Scientist: The target is a DUF4393 domain-containing protein from Actinomycetota.

Its sequence is: MRERGQELLEKSRDVWATDDRHPAFDRILDDLAPDEARILVMLLKNGPQPSVDIRTGGPVGMVSSQLIAPGLNMVGARAGLRHLDQVPSYLNNLFRLGLVWFSREALRDHMEYQVLEAQPDVLDAMHSVKFAKVVRRSIHLTPFGEEFVKQALVDEVTAESPELPEHDAPPEGAGD

The starting minibinder is: MSDEEAAERARLREALEKSLALFAAELEEFLANGESPSDPGLPGFTAEDFESQYMPYEEALKALD

All structures and binding effects here are computed, and would need experiments to confirm them.

What happens with E8Y and D39L in the binder?

Colleague: That variant underperforms in silico. Y8 hydrogen-bonds to the target's H22, but in the binder's loop, L39 trades a hydrogen bond to target N92 for nonpolar contact with F95 and F102. Binder F50 also loses target F95. The new contacts apparently don't cover the losses, and the starting sequence remains the working design.

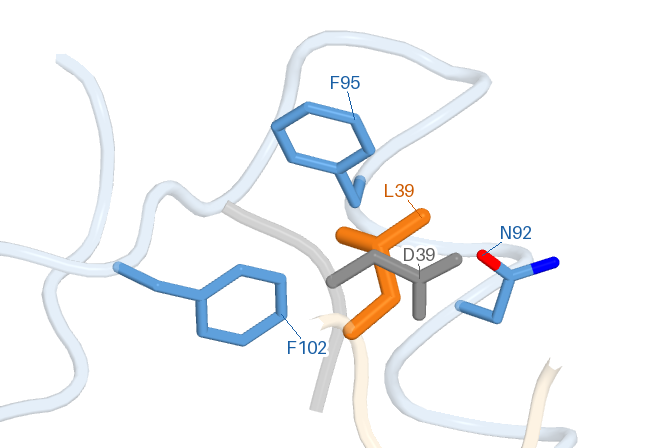
D39L beside target N92, F95 and F102, with the old side chain gray, the new one orange and target residues blue. The close-ups each come from a single predicted structure, whose polar contacts are dashed; the description keeps to bonds found in a majority of the models.

Scientist: How about P40R with D49S?

Colleague: Predicted affinity is essentially unchanged. P40 rested against the target's G71, L91 and F102, whereas R40 sits beside its like-charged R104. S49 gives up a salt bridge to target R96. Both changes look costly, so the contacts don't explain the tie. Neither swap is kept.

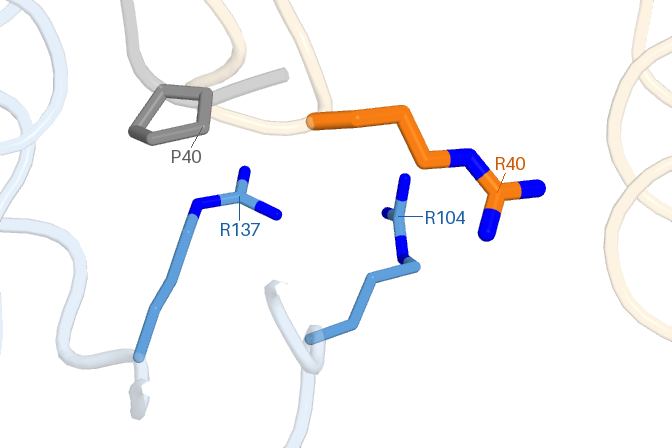
P40R near target R104 and R137, with the old binder laid onto the new pose.

Scientist: And P56A with Y57K, in the second helix?

Colleague: They are predicted to destabilize the complex greatly. A56 loses proline's contact with target L97. K57 still lies against the target's G98 and F144, but hydrogen-bonds to the backbone of L97 instead of G98. A short alanine and a flexible, charged lysine may cover this nonpolar patch poorly.

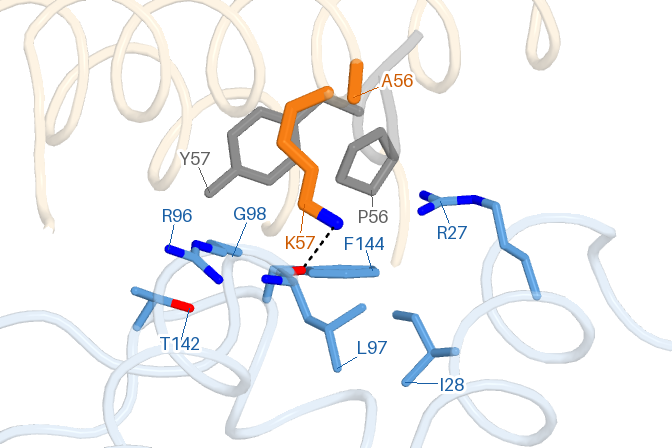
Y57K and P56A near target L97, G98 and F144.

Scientist: What do L16R and S38E do?

Colleague: The pair is computed to be highly unfavorable, and no reliable binding arrangement emerges. L16 lay against target F144, while S38 only grazed the target's F102 and R137. Putting a charge against F144 is a plausible cause, though I can't separate the swaps.

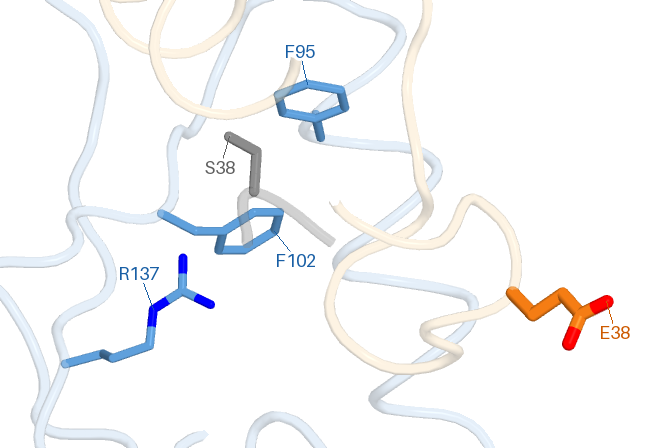
S38E near target F102 and R137, with the variant laid onto the earlier pose.

Scientist: What about P37N and Q53A?

Colleague: Predicted affinity increases, and this becomes the working design. N37 loses a backbone hydrogen bond to target R137. Q53 hydrogen-bonded to the backbone of target F95, whereas A53 makes a backbone-to-backbone bond with R96. Binder F23 gains the target's W101 and T142, and binder E8 gains a backbone hydrogen bond to Q151. A smaller residue at 53 may let the helices settle closer, but the credit belongs to the pair.

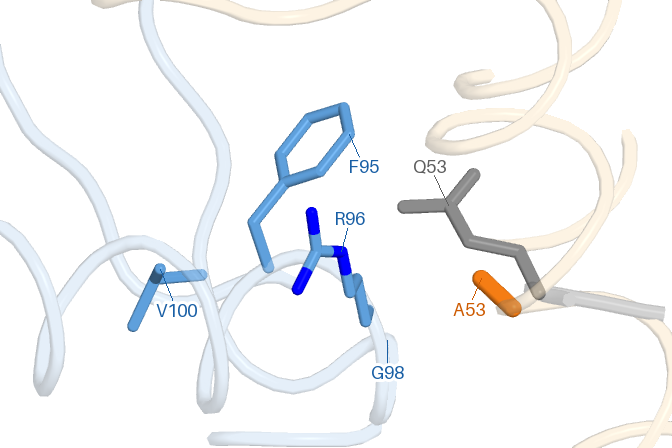
Q53A beside target F95, R96 and G98.

Scientist: From there, what about E5L and D49E?

Colleague: That variant badly underperforms in silico. L5 keeps little of glutamate's contact with target R21. D49 touched the target's F95 and formed a salt bridge with R96, but E49 holds neither, and binder A53 loses its backbone bond too. The charge is the same, so the extra length may fit poorly.

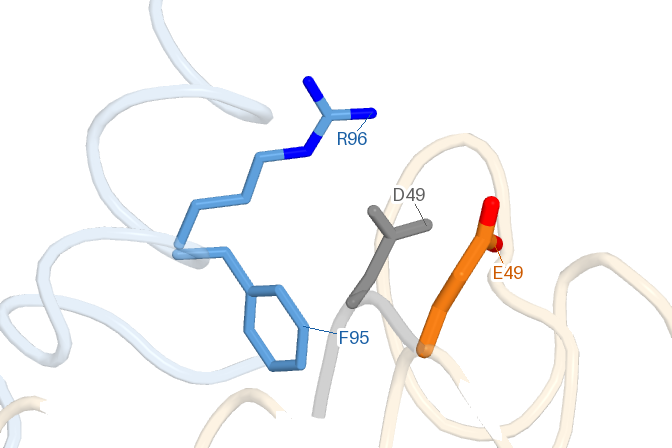
D49E near target F95 and R96.

Scientist: How do A15F and S19L fare in the first helix?

Colleague: Predicted affinity decreases sharply, and the binder's placement becomes uncertain. A15 fitted against the target's P143 and E147, and S19 hydrogen-bonded to the backbone of F144. Leucine's side chain can't make that bond, and both larger residues probably crowd a close approach.

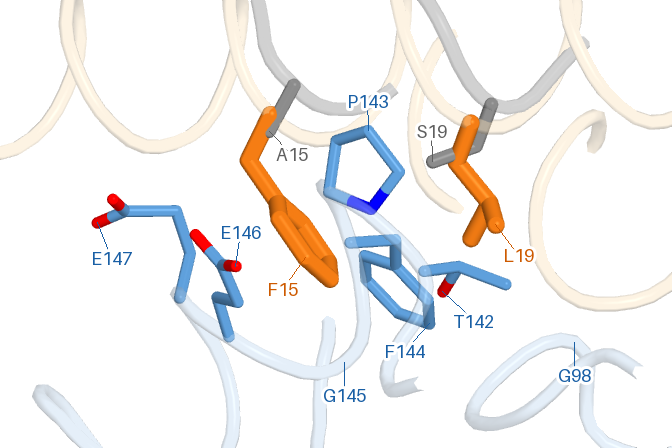
A15F and S19L near target P143, F144 and E147, with the variant laid onto the earlier pose.

Scientist: And A15E together with E59R?

Colleague: These are computed to be very unfavorable, with no trustworthy model of the complex. E15 would bring a negative charge beside target E147, while R59 would turn a salt bridge with target R27 into a meeting of positive charges. Either repulsion could be responsible.

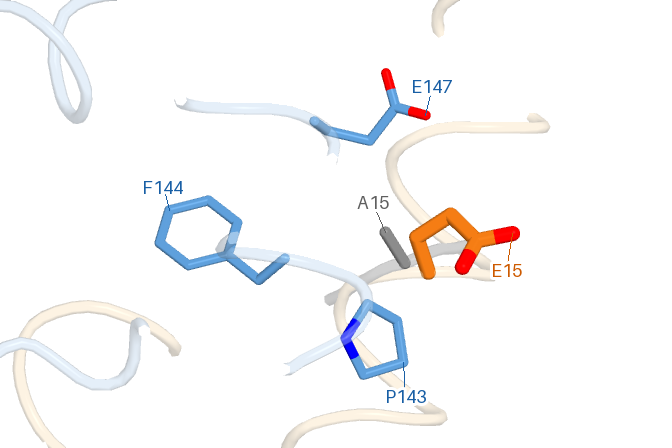
A15E near target P143, F144 and E147.

Scientist: What comes of P43T and A53M?

Colleague: They are predicted to destabilize the complex. Position 43 leaves target P70 and only brushes N92. M53 touches the target's F95 and R96, but alanine's backbone bond is gone, as are the contacts of binder P56 with L97 and A63 with A24. Methionine's bulk may prop the second helix away.

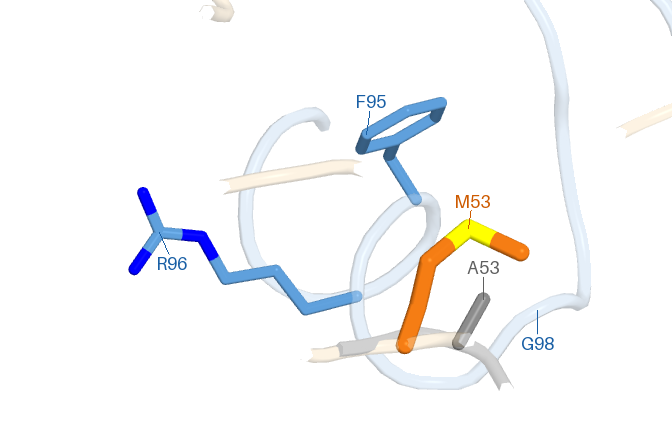
A53M beside target F95, R96 and G98.

Scientist: What about L12F with L22A?

Colleague: Predicted affinity decreases steeply, and the binder finds no dependable position. L12 nestled against the target's F25 and F144, and L22 against W101. Phenylalanine may be too bulky for the first spot, or alanine too small to cover the tryptophan.

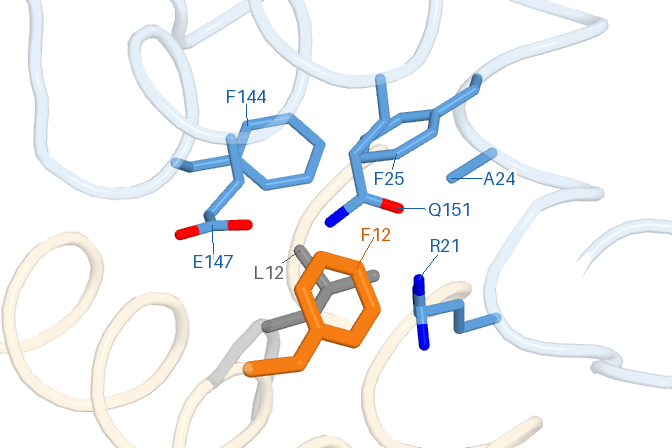
L12F near target F25, F144 and E147.

Scientist: And K18Y with Y57I?

Colleague: This variant underperforms the working design in silico. Y18 touches target P143 just as lysine did. I57 stays against the target's G98 and F144 but has no hydroxyl to bond with the G98 backbone, and binder L12 slips off F144. Nonpolar contact alone may not replace what tyrosine does.

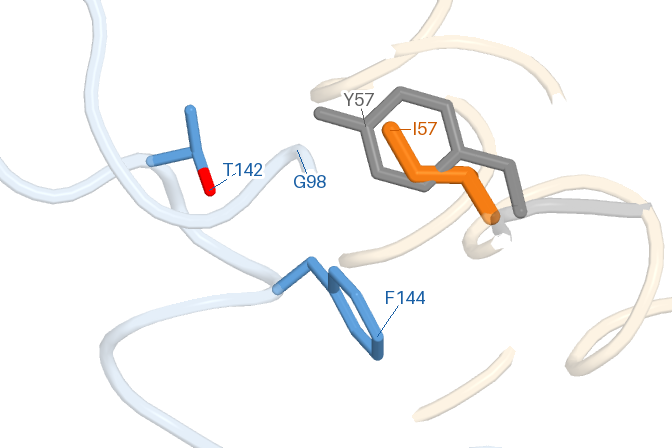
Y57I near target G98, T142 and F144.

Scientist: How about L22Y and Y57R?

Colleague: Together they are predicted to destabilize the complex severely, leaving its geometry in doubt. Tyrosine adds bulk where L22 met target W101, and arginine puts a charge where Y57 met the target's G98 and F144. Either could disrupt the fit.

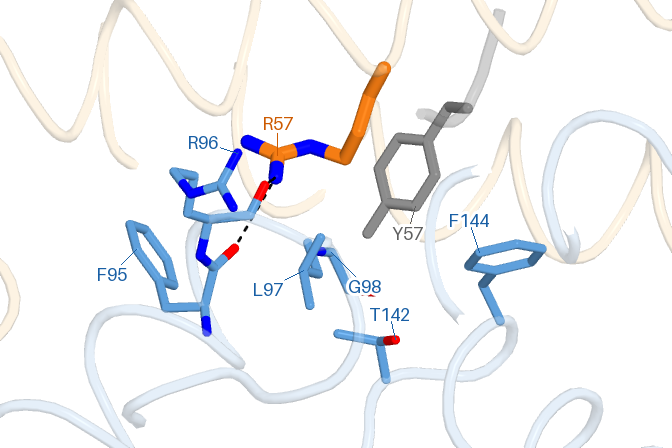
Y57R near target L97, G98 and F144.

Scientist: What do P40A and P56I give?

Colleague: The variant outperforms in silico and becomes the working design. P40 had no stable target contact by this stage, and A40 only skims the target's R104 and R137. I56 keeps target L97 and also reaches F144, while binder D39 gains a salt bridge to R55. Isoleucine plausibly fills the nonpolar patch better, and removing a proline may ease the helix, though the loop swap could contribute too.

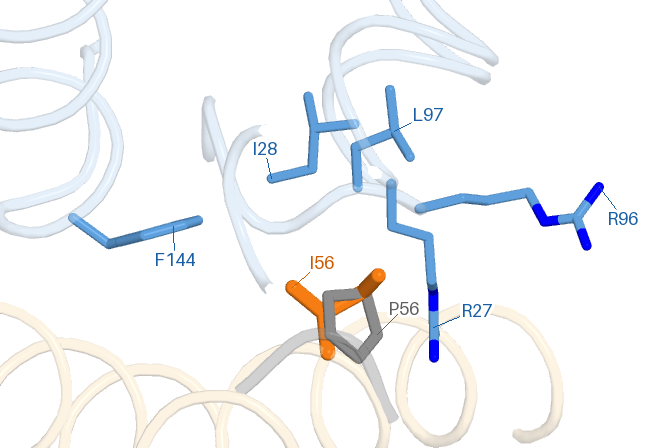
P56I beside target I28, L97 and F144.

Scientist: Building on that, what about E29D and D39S?

Colleague: Predicted affinity holds about level, so they aren't carried forward. D29 forms a salt bridge with target R104, which E29 hardly reached. S39 gives up the bridge to target R55 and makes a backbone hydrogen bond to R137. The polar gains and losses seem to cancel.

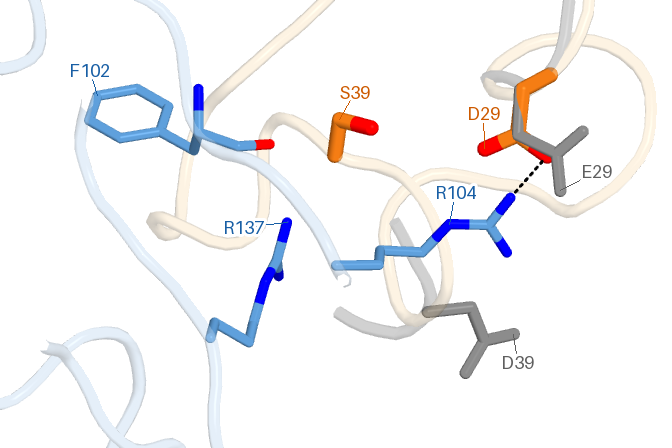
D39S and E29D near target R104 and R137, with the old binder laid onto the new pose.

Scientist: And E8Q with Y57H?

Colleague: That combination is computed to be strongly unfavorable. Q8 retains the backbone hydrogen bond to target Q151. H57 still touches the target's G98 and F144, but the shorter ring loses the bond to G98. Binder E5 also ends up near the like-charged target D20. I suspect the loss of tyrosine, although it is never swapped alone.

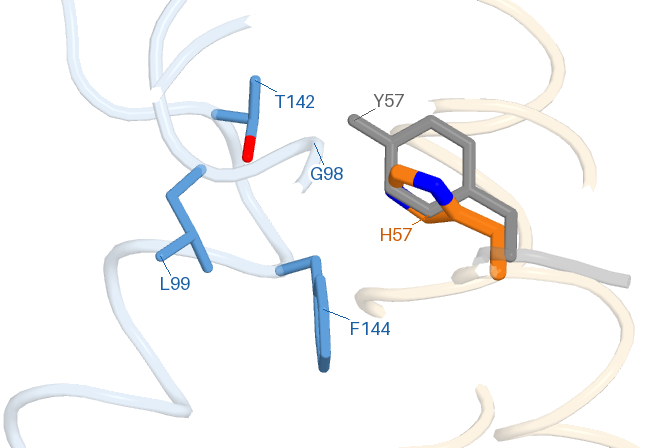
Y57H near target G98, T142 and F144.

Scientist: What happens with S19K and N37S?

Colleague: Predicted affinity decreases markedly, with no convincing placement for the binder. N37 made only glancing contact with target L67, so S19 is the likelier cause. Lysine, like leucine earlier, is probably too large to take over serine's close hydrogen bond to the backbone of target F144.

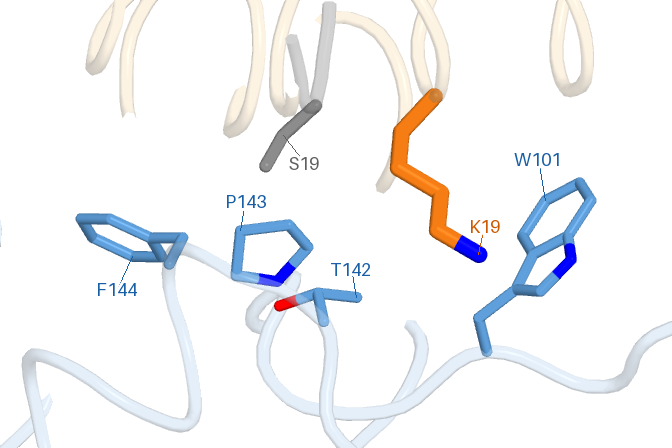
S19K near target T142, P143 and F144.

Scientist: How about E5F with A15F?

Colleague: It underperforms by a wide margin in silico, and the modelled complex is unreliable. E5 only brushed the target's V15, W16 and A17, whereas A15 sat right against P143 and E147. Every variant enlarging position 15 has fared this way, which suggests there is little room there.

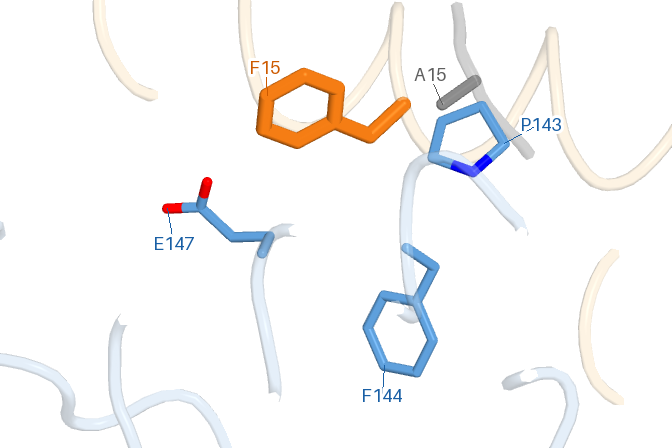
A15F near target P143, F144 and E147.

Scientist: And F23I with F50Q?

Colleague: They are computed to be unfavorable. F23 spanned the target's F95, W101 and T142, while I23 only grazes the first two. Q50 still meets target F95, but with a polar amide. Binder E35 gains a salt bridge to R104, which seemingly can't offset the lost aromatic packing.

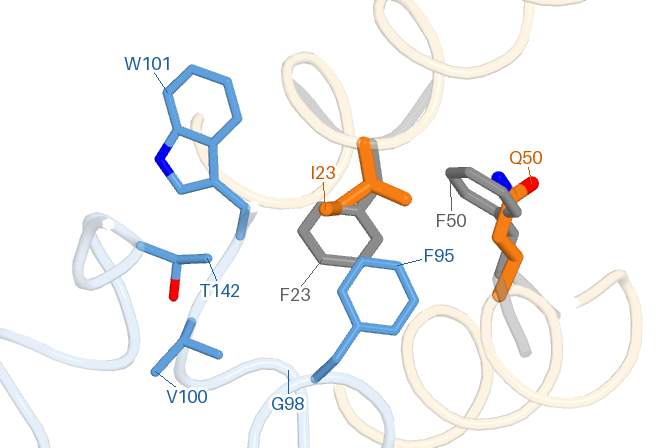
F23I and F50Q near target F95, W101 and T142.

Scientist: Which design comes out best overall?

Colleague: The one carrying P37N, Q53A, P40A and P56I. It far outperforms the starting design in silico, and its interface is predicted with confidence.

Its sequence is: MSDEEAAERARLREALEKSLALFAAELEEFLANGESNSDAGLPGFTAEDFESAYMIYEEALKALD

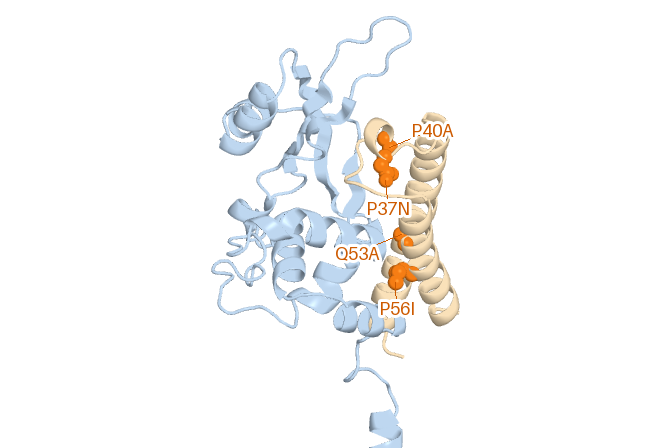
The final complex, with the target pale blue, the binder pale orange and side chains that differ from the start as orange spheres.

Scientist: So what does this target want from a binder?

Colleague: The predictions favor nonpolar cover for two target patches. Binder L12, L16, I56 and Y57 surround F144, with tyrosine also hydrogen-bonding to the G98 backbone. Binder L22, F23, F45 and F50 cover the patch formed by F95 and W101.

Where the helices come close, they favor small side chains: alanine at binder positions 15 and 53, and serine at 19 for its bond to the target backbone. Around the edge, binder D49 and E59 pair with the target's R96 and R27, and binder R11 with E147. The loop seems more forgiving, and the D49 bridge is lost once without a net predicted cost.

Since all swaps come in pairs, single-position lessons are inferences. With that caveat, the predictions argue against bulk at 15, 19 or 53, charges against the target's F144, lengthening D49, reversing the charge at 59, and giving up the aromatic rings at 23 and 50 or the tyrosine at 57.